# Mutational analysis of a nanobody against a Clostridium butyricum MazG domain protein

A methionine, long, flexible and nonpolar, projects from a helix at the binding site of the target, the NTP pyrophosphohydrolase MazG putative catalytic core domain-containing protein of Clostridium butyricum. The binder is a 118-residue nanobody (VHH). All structures and binding effects described here are computed, and none is measured.

Target sequence: MGFEFKKNDLEIKIAGNVFPIDYNEDFQNRCLEFSKKTMAMAEEIGNSSNDAEAVSKTCKYCKEATNTLLGDEKASEKIFANRQEKLTDCIDVISYIFEEVERYKNTEVNKIKNFAKKHTNSNNPQNRQQKRYGKKNR

Starting nanobody: QVQLQESGGGLVQAGGSLRLSCAASGSTDNIAQAGWYRQAPGKEREFVAAINLRNFEVYADSVKGRFTISRDNAKNTVYLQMNSLKPEDTAVYYCAVLASLLSGNVYWGQGTQVTVSS

In silico complex, binder last:
């Protein structure tokens, strides 16, 4: 029972589904694409002729954005299976994804700070036991 | 009813630094995303950086490592710290704010000129 590499940096769990995420350049590019498209799509949503159209466009965009962020073209289909789409649910899924990513980033920053303090305040060389499995958030 | 005022632009030598500010006034609650865009003469407006309400920052490849976006919620202000400036960074810089995805309201400032001389 030795050391095992993590399969993924984090797993985002939504509505009984698990979406593995690696916090790498590909994921950062998906977040960039999301940010750019969000501004463009806000203008299209604002041009809607009525509230029902605006809600429909917003929910459609949130589902597409979910797929992009999670790197799974079927993610929103899995998440919203067996439920009627509500705008607040669509928006809440996006917010949850960023909450989990931010939690992961904060955990990794704290690991780096603690590692640096140990090696600044200790005469011990780095030992193999300090290369532990990564922690899962939630 | 959000008004945005950019400031901090100007003329700077290559390798220099500038800090742009975007002060928001009006109904500024629950800003979903704030960002910076730029447009050079004869070119299309391009994305520079954005920050969301969870402080997740994204950057265009051309500015990554040189520019830093931040915000101060107490002042309703978004900043762009621009270091190691290059002549290619010369443009009018626009602040943009998305108040809520549901409303679809995007607000733009009037722009601030940044000129980087060789």
């Amino acid at each position: 029972m030795g050391f095992e590499f993590k399969k993924n940096d984090l797993e985002i769990k939504i509505a009984g589904n698990v979406f593995p995420i690696d916090y790498n350049e590909d994921f950062q590019n998906r977040c960039l694409e999301f940010s750019k498209k969000t501004m463009a799509m806000a203008e299209e949503i604002g041009n809607s002729s009525n509230d029902a159209e605006a809600v429909s466009k917003t929910c459609k965009y949130c589902k597409e954005a979910t797929n992009t962020l999670l790197g799974d073209e079927k993610a929103s289909e899995k998440i919203f299976a067996n439920r009627q789409e509500k705008l607040t649910d669509c928006i809440d899924v996006i917010s949850y994804i960023f909450e989990e990513v931010e939690r992961y980033k904060n955990t990794e920053v704290n690991k780096i700070k603690n590692f640096a303090k140990k090696h600044t305040n200790s005469n011990n060389p780095q030992n193999r036991q300090q290369k532990r499995y990564g922690k899962k958030n939630r | 009813q959000v008004q945005l005022q950019e400031s901090g632009g100007g003329l700077v030598q290559a390798g220099g630094s500038l800090r742009l500010s975007c002060a928001a006034s009006g109904s500024t609650d629950n800003i979903a995303q704030a960002g910076w865009y730029r447009q050079a003469p004869g070119k299309e407006r391009e994305f520079v950086a954005a920050i969301n309400l969870r402080n997740f920052e994204v950057y265009a490849d051309s500015v990554k490592g040189r520019f830093t976006i931040s915000r101060d919620n107490a002042k309703n202000t978004v900043y762009l710290q621009m270091n190691s400036l290059k002549p290619e960074d010369t443009a009018v810089y626009y602040c943009a704010v998305l108040a809520s995805l549901l409303s679809g309201n995007v607000y733009w400032g009037q722009g601030t000129q940044v000129t980087v001389s060789s």

Numbering is sequential along each chain and follows no antibody scheme. In the starting model, binder Q33 in CDR1 hydrogen-bonds to the backbone of target S35. CDR2 covers target C31, L32, F98, E99 and V101, while CDR3 reaches the methionine, M39, along with target A42, I45, T58, Y61 and L87. Each design is built from, and compared with, the best one so far, called the incumbent.

## 1. A96D

In terms of predicted binding, A96D is a step backward from the incumbent. Binder A96 in CDR3 only grazes target M39, and the aspartate variant cannot be placed reliably on the target. A carboxylate is costly to strip of water, and a methionine neighbour probably offers little in return.

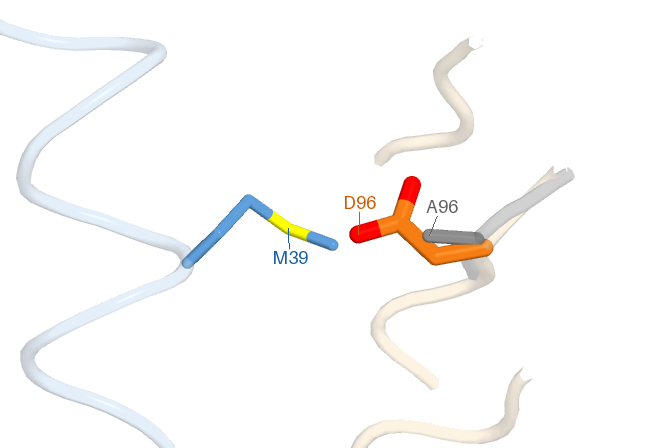
A96D laid onto the earlier design's pose, with the old side chain in gray, the new one in orange and target M39 in blue. Throughout, dashed lines are the polar contacts of just the one model drawn; the text counts only contacts that most of the models share.

## 2. G104E

Following G104E, predicted affinity decreases relative to the incumbent. Binder G104 in CDR3 lightly touches target A42, E43, I45 and G46, whereas the mutant yields no dependable model of the complex. Glutamate may be a poor match for a mostly nonpolar patch whose one charged residue is also acidic.

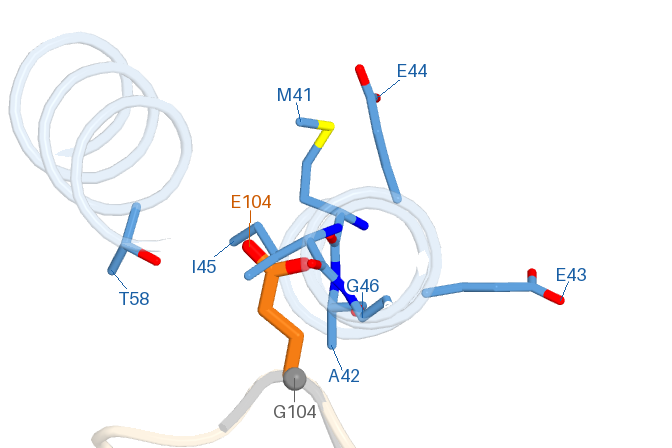
G104E laid onto the earlier design's pose, with target M41 through G46 and T58.

## 3. L98A

The computed outcome of L98A is a loss of binding. Binder L98 in CDR3 rests against target A42, and with alanine the binding mode becomes uncertain. A methyl group is presumably too short to maintain that hydrophobic contact.

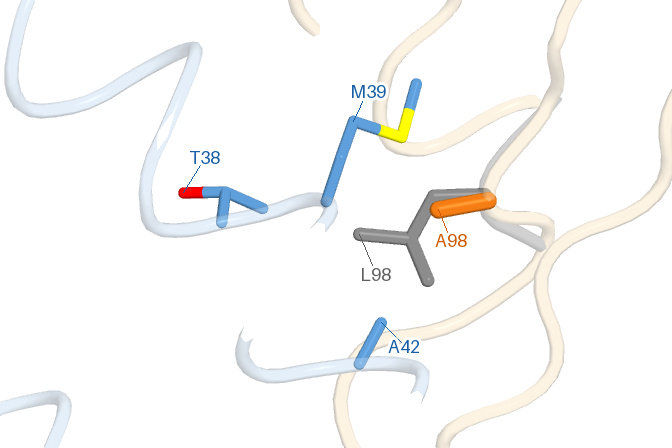
L98A with target T38, M39 and A42.

## 4. L98S

For modelled binding, L98S is a setback from the incumbent. The leucine that meets target A42 gives way to a small polar residue, and no reliable pose results. Serine probably shares alanine's lack of reach while adding a hydroxyl that is hard to bury.

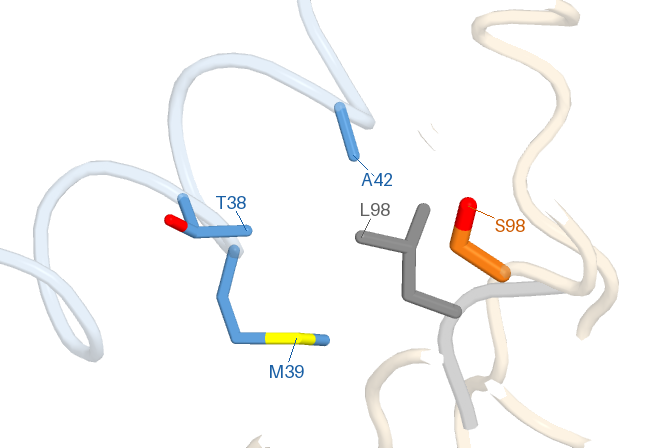
L98S with target T38, M39 and A42.

## 5. A50L

With the incumbent as reference, expected affinity decreases after A50L. Binder A50 in CDR2 just brushes target S35, and the leucine variant has no well-defined placement. A light contact need not mean spare room, and leucine may crowd the target helix or neighbouring binder residues.

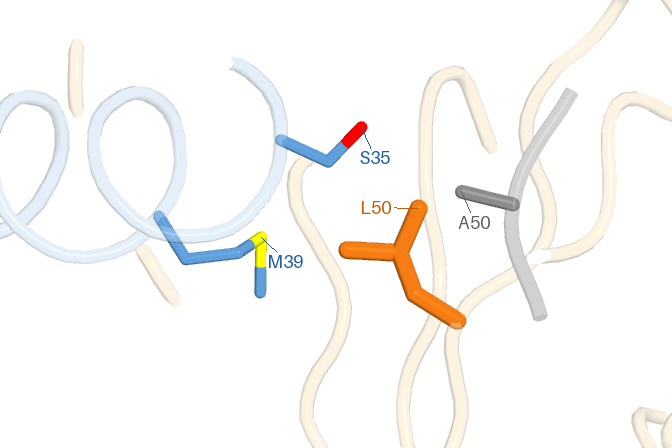
A50L with target S35 and M39.

## 6. R54Y/G104P

The predicted outcome of R54Y/G104P is a large gain in binding, and this design replaces the starting nanobody as the incumbent. In CDR2, R54 lies against target F98 and forms a salt bridge with target E99. Y54 gives up the salt bridge but keeps contact with those residues and adds target S95. In CDR3, P104 settles against target A42 and I45, which glycine only skims.

Elsewhere, binder Q33 gains a further hydrogen bond to target S35. Binder L101 leaves target T58 and Y61 and, together with binder L102, meets target I91. Tyrosine offers a broad packing surface, and proline may stiffen the loop while covering a nonpolar patch, but neither mutation can be credited alone.

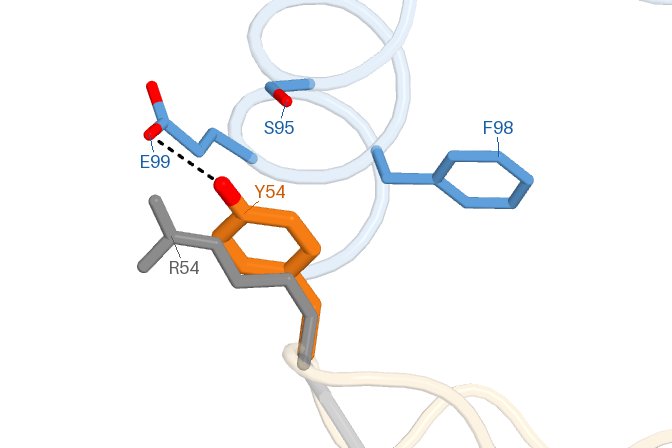
R54Y with target S95, F98 and E99.

## 7. Q33S

In terms of computed binding, Q33S is a large step backward from the incumbent. Binder Q33 lies against target S35 and hydrogen-bonds to its backbone and side chain, while the serine variant cannot be positioned with confidence. Although polar, serine is probably too short to reach from CDR1 to the helix.

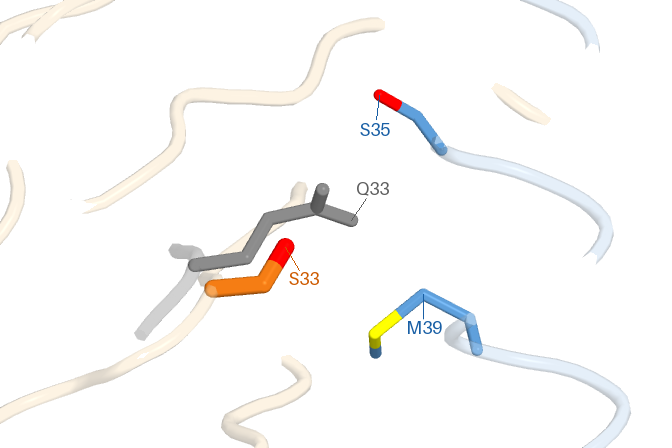
Q33S with target S35 and M39.

## 8. L101Y/P104G

Predicted affinity following L101Y/P104G falls below that of the incumbent. In CDR3, Y101 keeps leucine's contact with target I91 and adds target F34 and T38, but the restored G104 loses target I45 and only grazes target A42. Binder Q33 gains target T38 and M39 while losing a hydrogen bond to S35. Target E43 loses its contact with binder V106 and its hydrogen bond with binder W108.

Removing the proline may loosen this end of the loop, although its effect cannot be separated from that of the bulkier tyrosine.

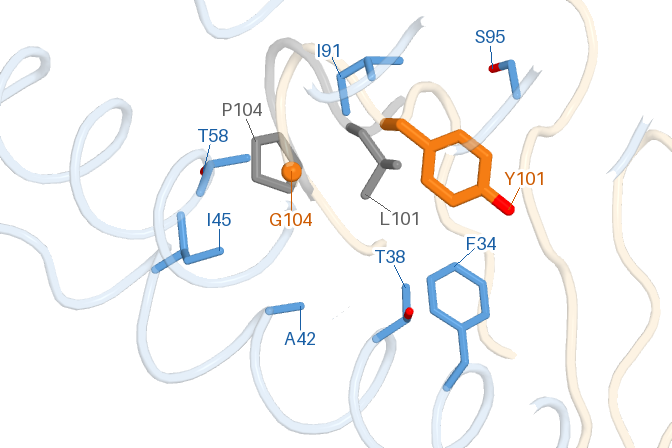
L101Y/P104G with target residues including F34, T38, A42, I45 and I91.

## 9. Q33L

The modelled outcome of Q33L is a gain in binding, and the mutation joins R54Y/G104P in the incumbent. Binder L33 forfeits glutamine's hydrogen bonds to target S35 but lies across target S35, T38 and M39. Binder Y54 and F56 both gain contact with target E102, and F56 loses target C31.

Leucine has nearly the reach of glutamine and is easier to bury. Taken with Q33S, this suggests that filling the space matters more here than hydrogen bonding.

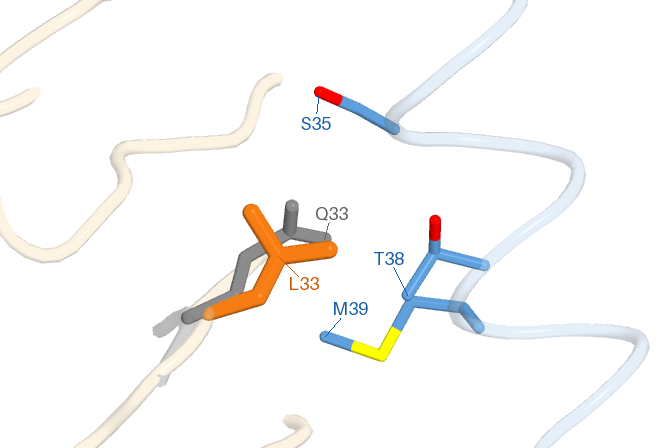
Q33L with target S35, T38 and M39.

## 10. L98Y

For predicted binding, L98Y is a major setback from the incumbent. Binder L98 contacts target A42, whereas the tyrosine variant gives no trustworthy arrangement of the complex. The ring is plausibly too large for a position so close to the helix.

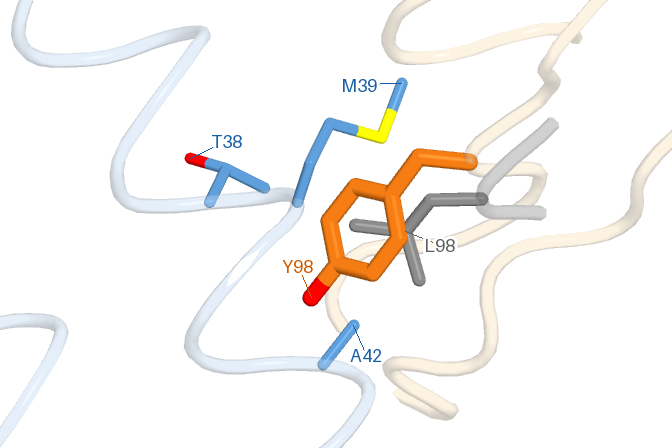
L98Y with target T38, M39 and A42.

## 11. F56M/V106E

After F56M/V106E, computed affinity drops sharply relative to the incumbent. Binder F56 in CDR2 contacts target F98, V101, E102 and K105, and binder V106 in CDR3 contacts target M39, A42 and E43. The double mutant has no reliable pose. Losing the rigid ring, placing a negative charge beside target E43, or both could be responsible.

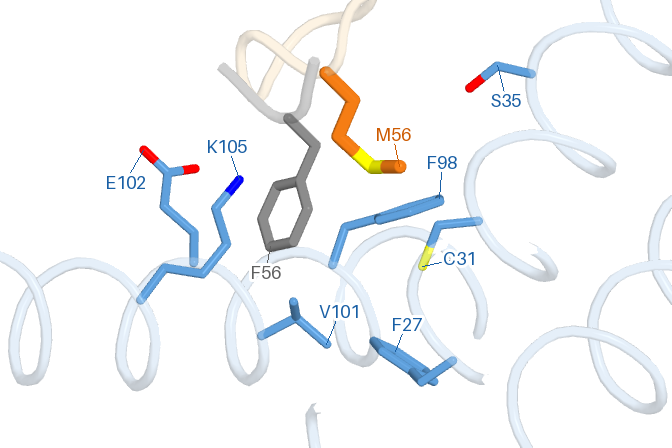
F56M with target residues including F27, C31, F98, V101, E102 and K105.

## 12. L98I

The predicted outcome of L98I is a large loss of binding. Binder I98 retains target A42 and adds target T38 and M39. Binder L102 gains target T88 and binder P104 gains target M41, while binder V106 loses target M39.

These contacts do not explain so large a loss. One possibility is that isoleucine, which branches next to the backbone, disturbs a loop shape that accommodates leucine.

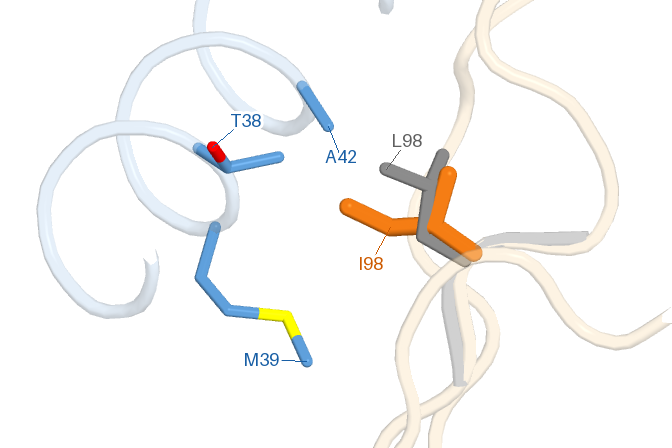
L98I with target T38, M39 and A42.

## 13. A96T

In terms of modelled binding, A96T is a large step backward from the incumbent. Binder T96 presses on target M39, which alanine only brushes. Binder N55 gains a backbone hydrogen bond to target K105, and binder F56 gains target Y23 and F27. However, binder L98 loses its packing against target A42, as does binder W108 against target E43.

The added bulk may displace the CDR3 side of the interface. As with A96D, the position appears to favor a small side chain.

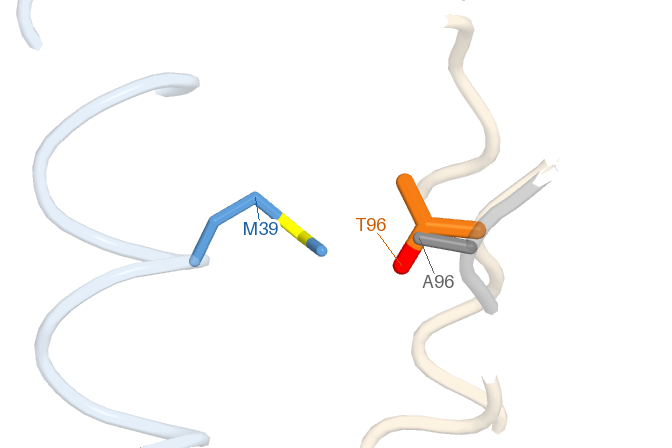
A96T with target M39.

## 14. L33W/F56Y

Expected affinity following L33W/F56Y decreases greatly, with the incumbent as reference. Binder L33 covers target S35, T38 and M39, and binder F56 sits by target F98 and V101, but the mutant's placement is unresolved. Tryptophan may overfill the first site, or the tyrosine hydroxyl may suit the second poorly; this design cannot distinguish the two.

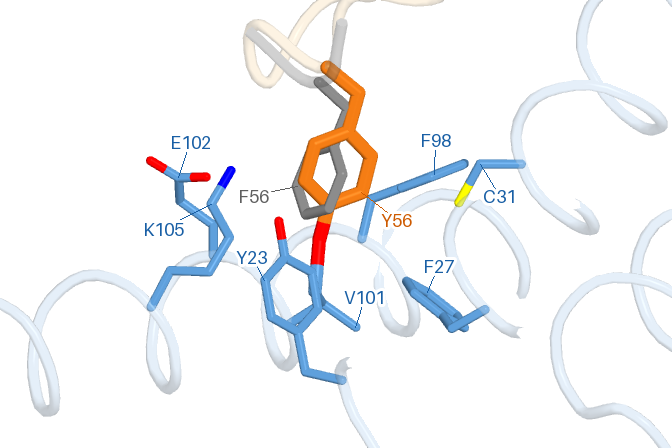
F56Y with target residues including Y23, F27, C31, F98 and V101.

## 15. F56M/V106W

The computed outcome of F56M/V106W is a large loss of binding. The mutations remove the ring beside target F98 and V101 and enlarge the residue facing target M39, A42 and E43, and no dependable complex emerges. F56M is shared with design 11 and may be a common cause, but it is never tested alone, and tryptophan could also crowd the helix.

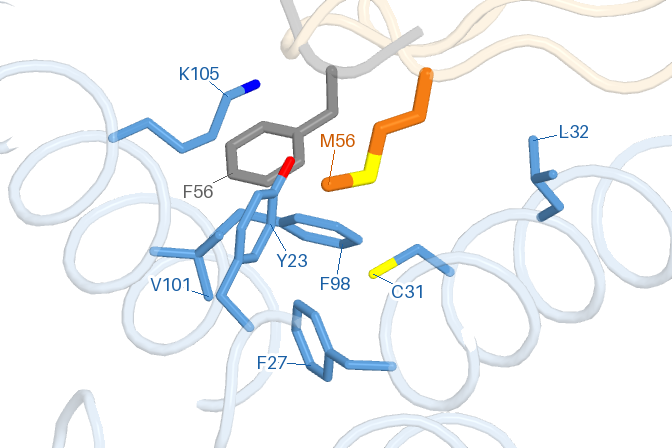
F56M with target residues including Y23, F27, L32, F98 and V101.

## 16. N55S/L98T

For predicted binding, N55S/L98T is a major step backward from the incumbent. Binder N55 in CDR2 makes only glancing contact with target K105, and binder L98 rests on target A42. The mutant cannot be placed with confidence. The other results at position 98 cast suspicion on the short, branched threonine, though N55S may contribute.

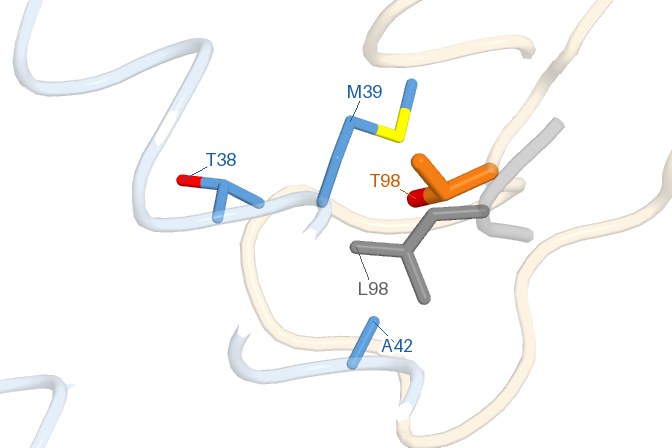
L98T with target T38, M39 and A42.

## 17. Y54H

Following Y54H, predicted affinity increases over the incumbent, and the mutation is kept. Binder Y54 contacts target F98, E99 and E102 and hydrogen-bonds to E99. H54 still lies against F98 and E99, but its hydrogen bonds go to target S95 and E102. Nearby, binder F56 trades target E102 and K105 for target Y23, F27 and Q28.

Histidine's compact ring has two nitrogens available for hydrogen bonding, which may suit the polar residues around target F98. Its smaller size may also let binder F56 settle into more aromatic surroundings.

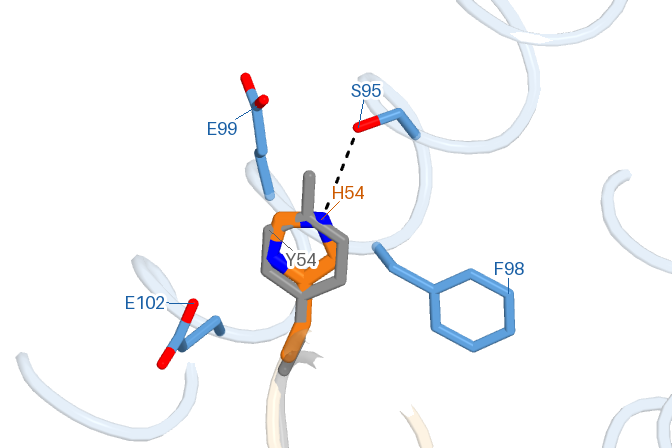
Y54H with target S95, F98, E99 and E102.

## The best design

The best design carries Q33L/R54H/G104P. It is predicted to bind far better than the starting nanobody, and its interface is modelled with confidence.

Final nanobody: QVQLQESGGGLVQAGGSLRLSCAASGSTDNIALAGWYRQAPGKEREFVAAINLHNFEVYADSVKGRFTISRDNAKNTVYLQMNSLKPEDTAVYYCAVLASLLSPNVYWGQGTQVTVSS

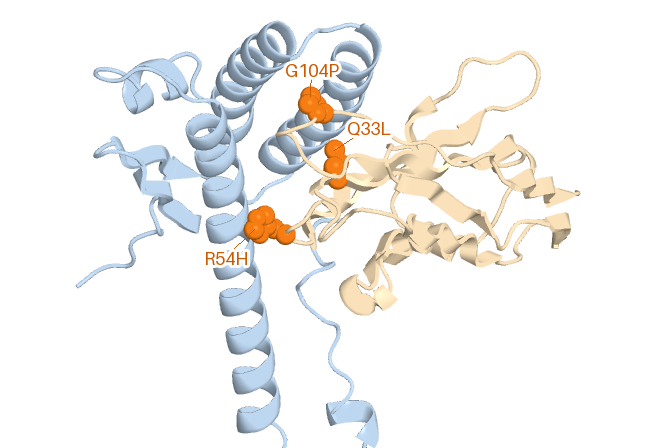
The whole final complex, with the target in pale blue, the binder in pale orange and the side chains that differ from the start as orange spheres.

## What the target wants from a binder

Along the target helix from S35 to G46, the predictions favor nonpolar side chains of closely matched size. Binder L33 covers target S35, T38 and M39, binder L98 meets target A42, and binder V106 spans target M39, A42 and E43. Binder P104, whose own contribution is not isolated, covers target A42 and I45 and forms a backbone hydrogen bond with target G46.

Around target F98, the favored residues are rings: histidine at binder position 54, which both packs and hydrogen-bonds, and phenylalanine at 56 among mostly hydrophobic neighbours. Binder L101 and L102 cover the nonpolar patch at target L87 and I91. Untested framework residues add support in the model, with binder Y37 on target M39, binder F47 on target L32 and K36, and binder R45 and W108 holding target E43 by a salt bridge and a hydrogen bond.

The predictions disfavor enlarging binder A50 or A96, shortening position 33 to serine, placing glutamate at 104, and every tested replacement of L98, even isoleucine. Replacements of binder F56, L101 and V106 also fare poorly, although that evidence comes only from double mutants. Throughout, predicted binding appears to depend more on the fit of each side chain than on how many target residues it touches.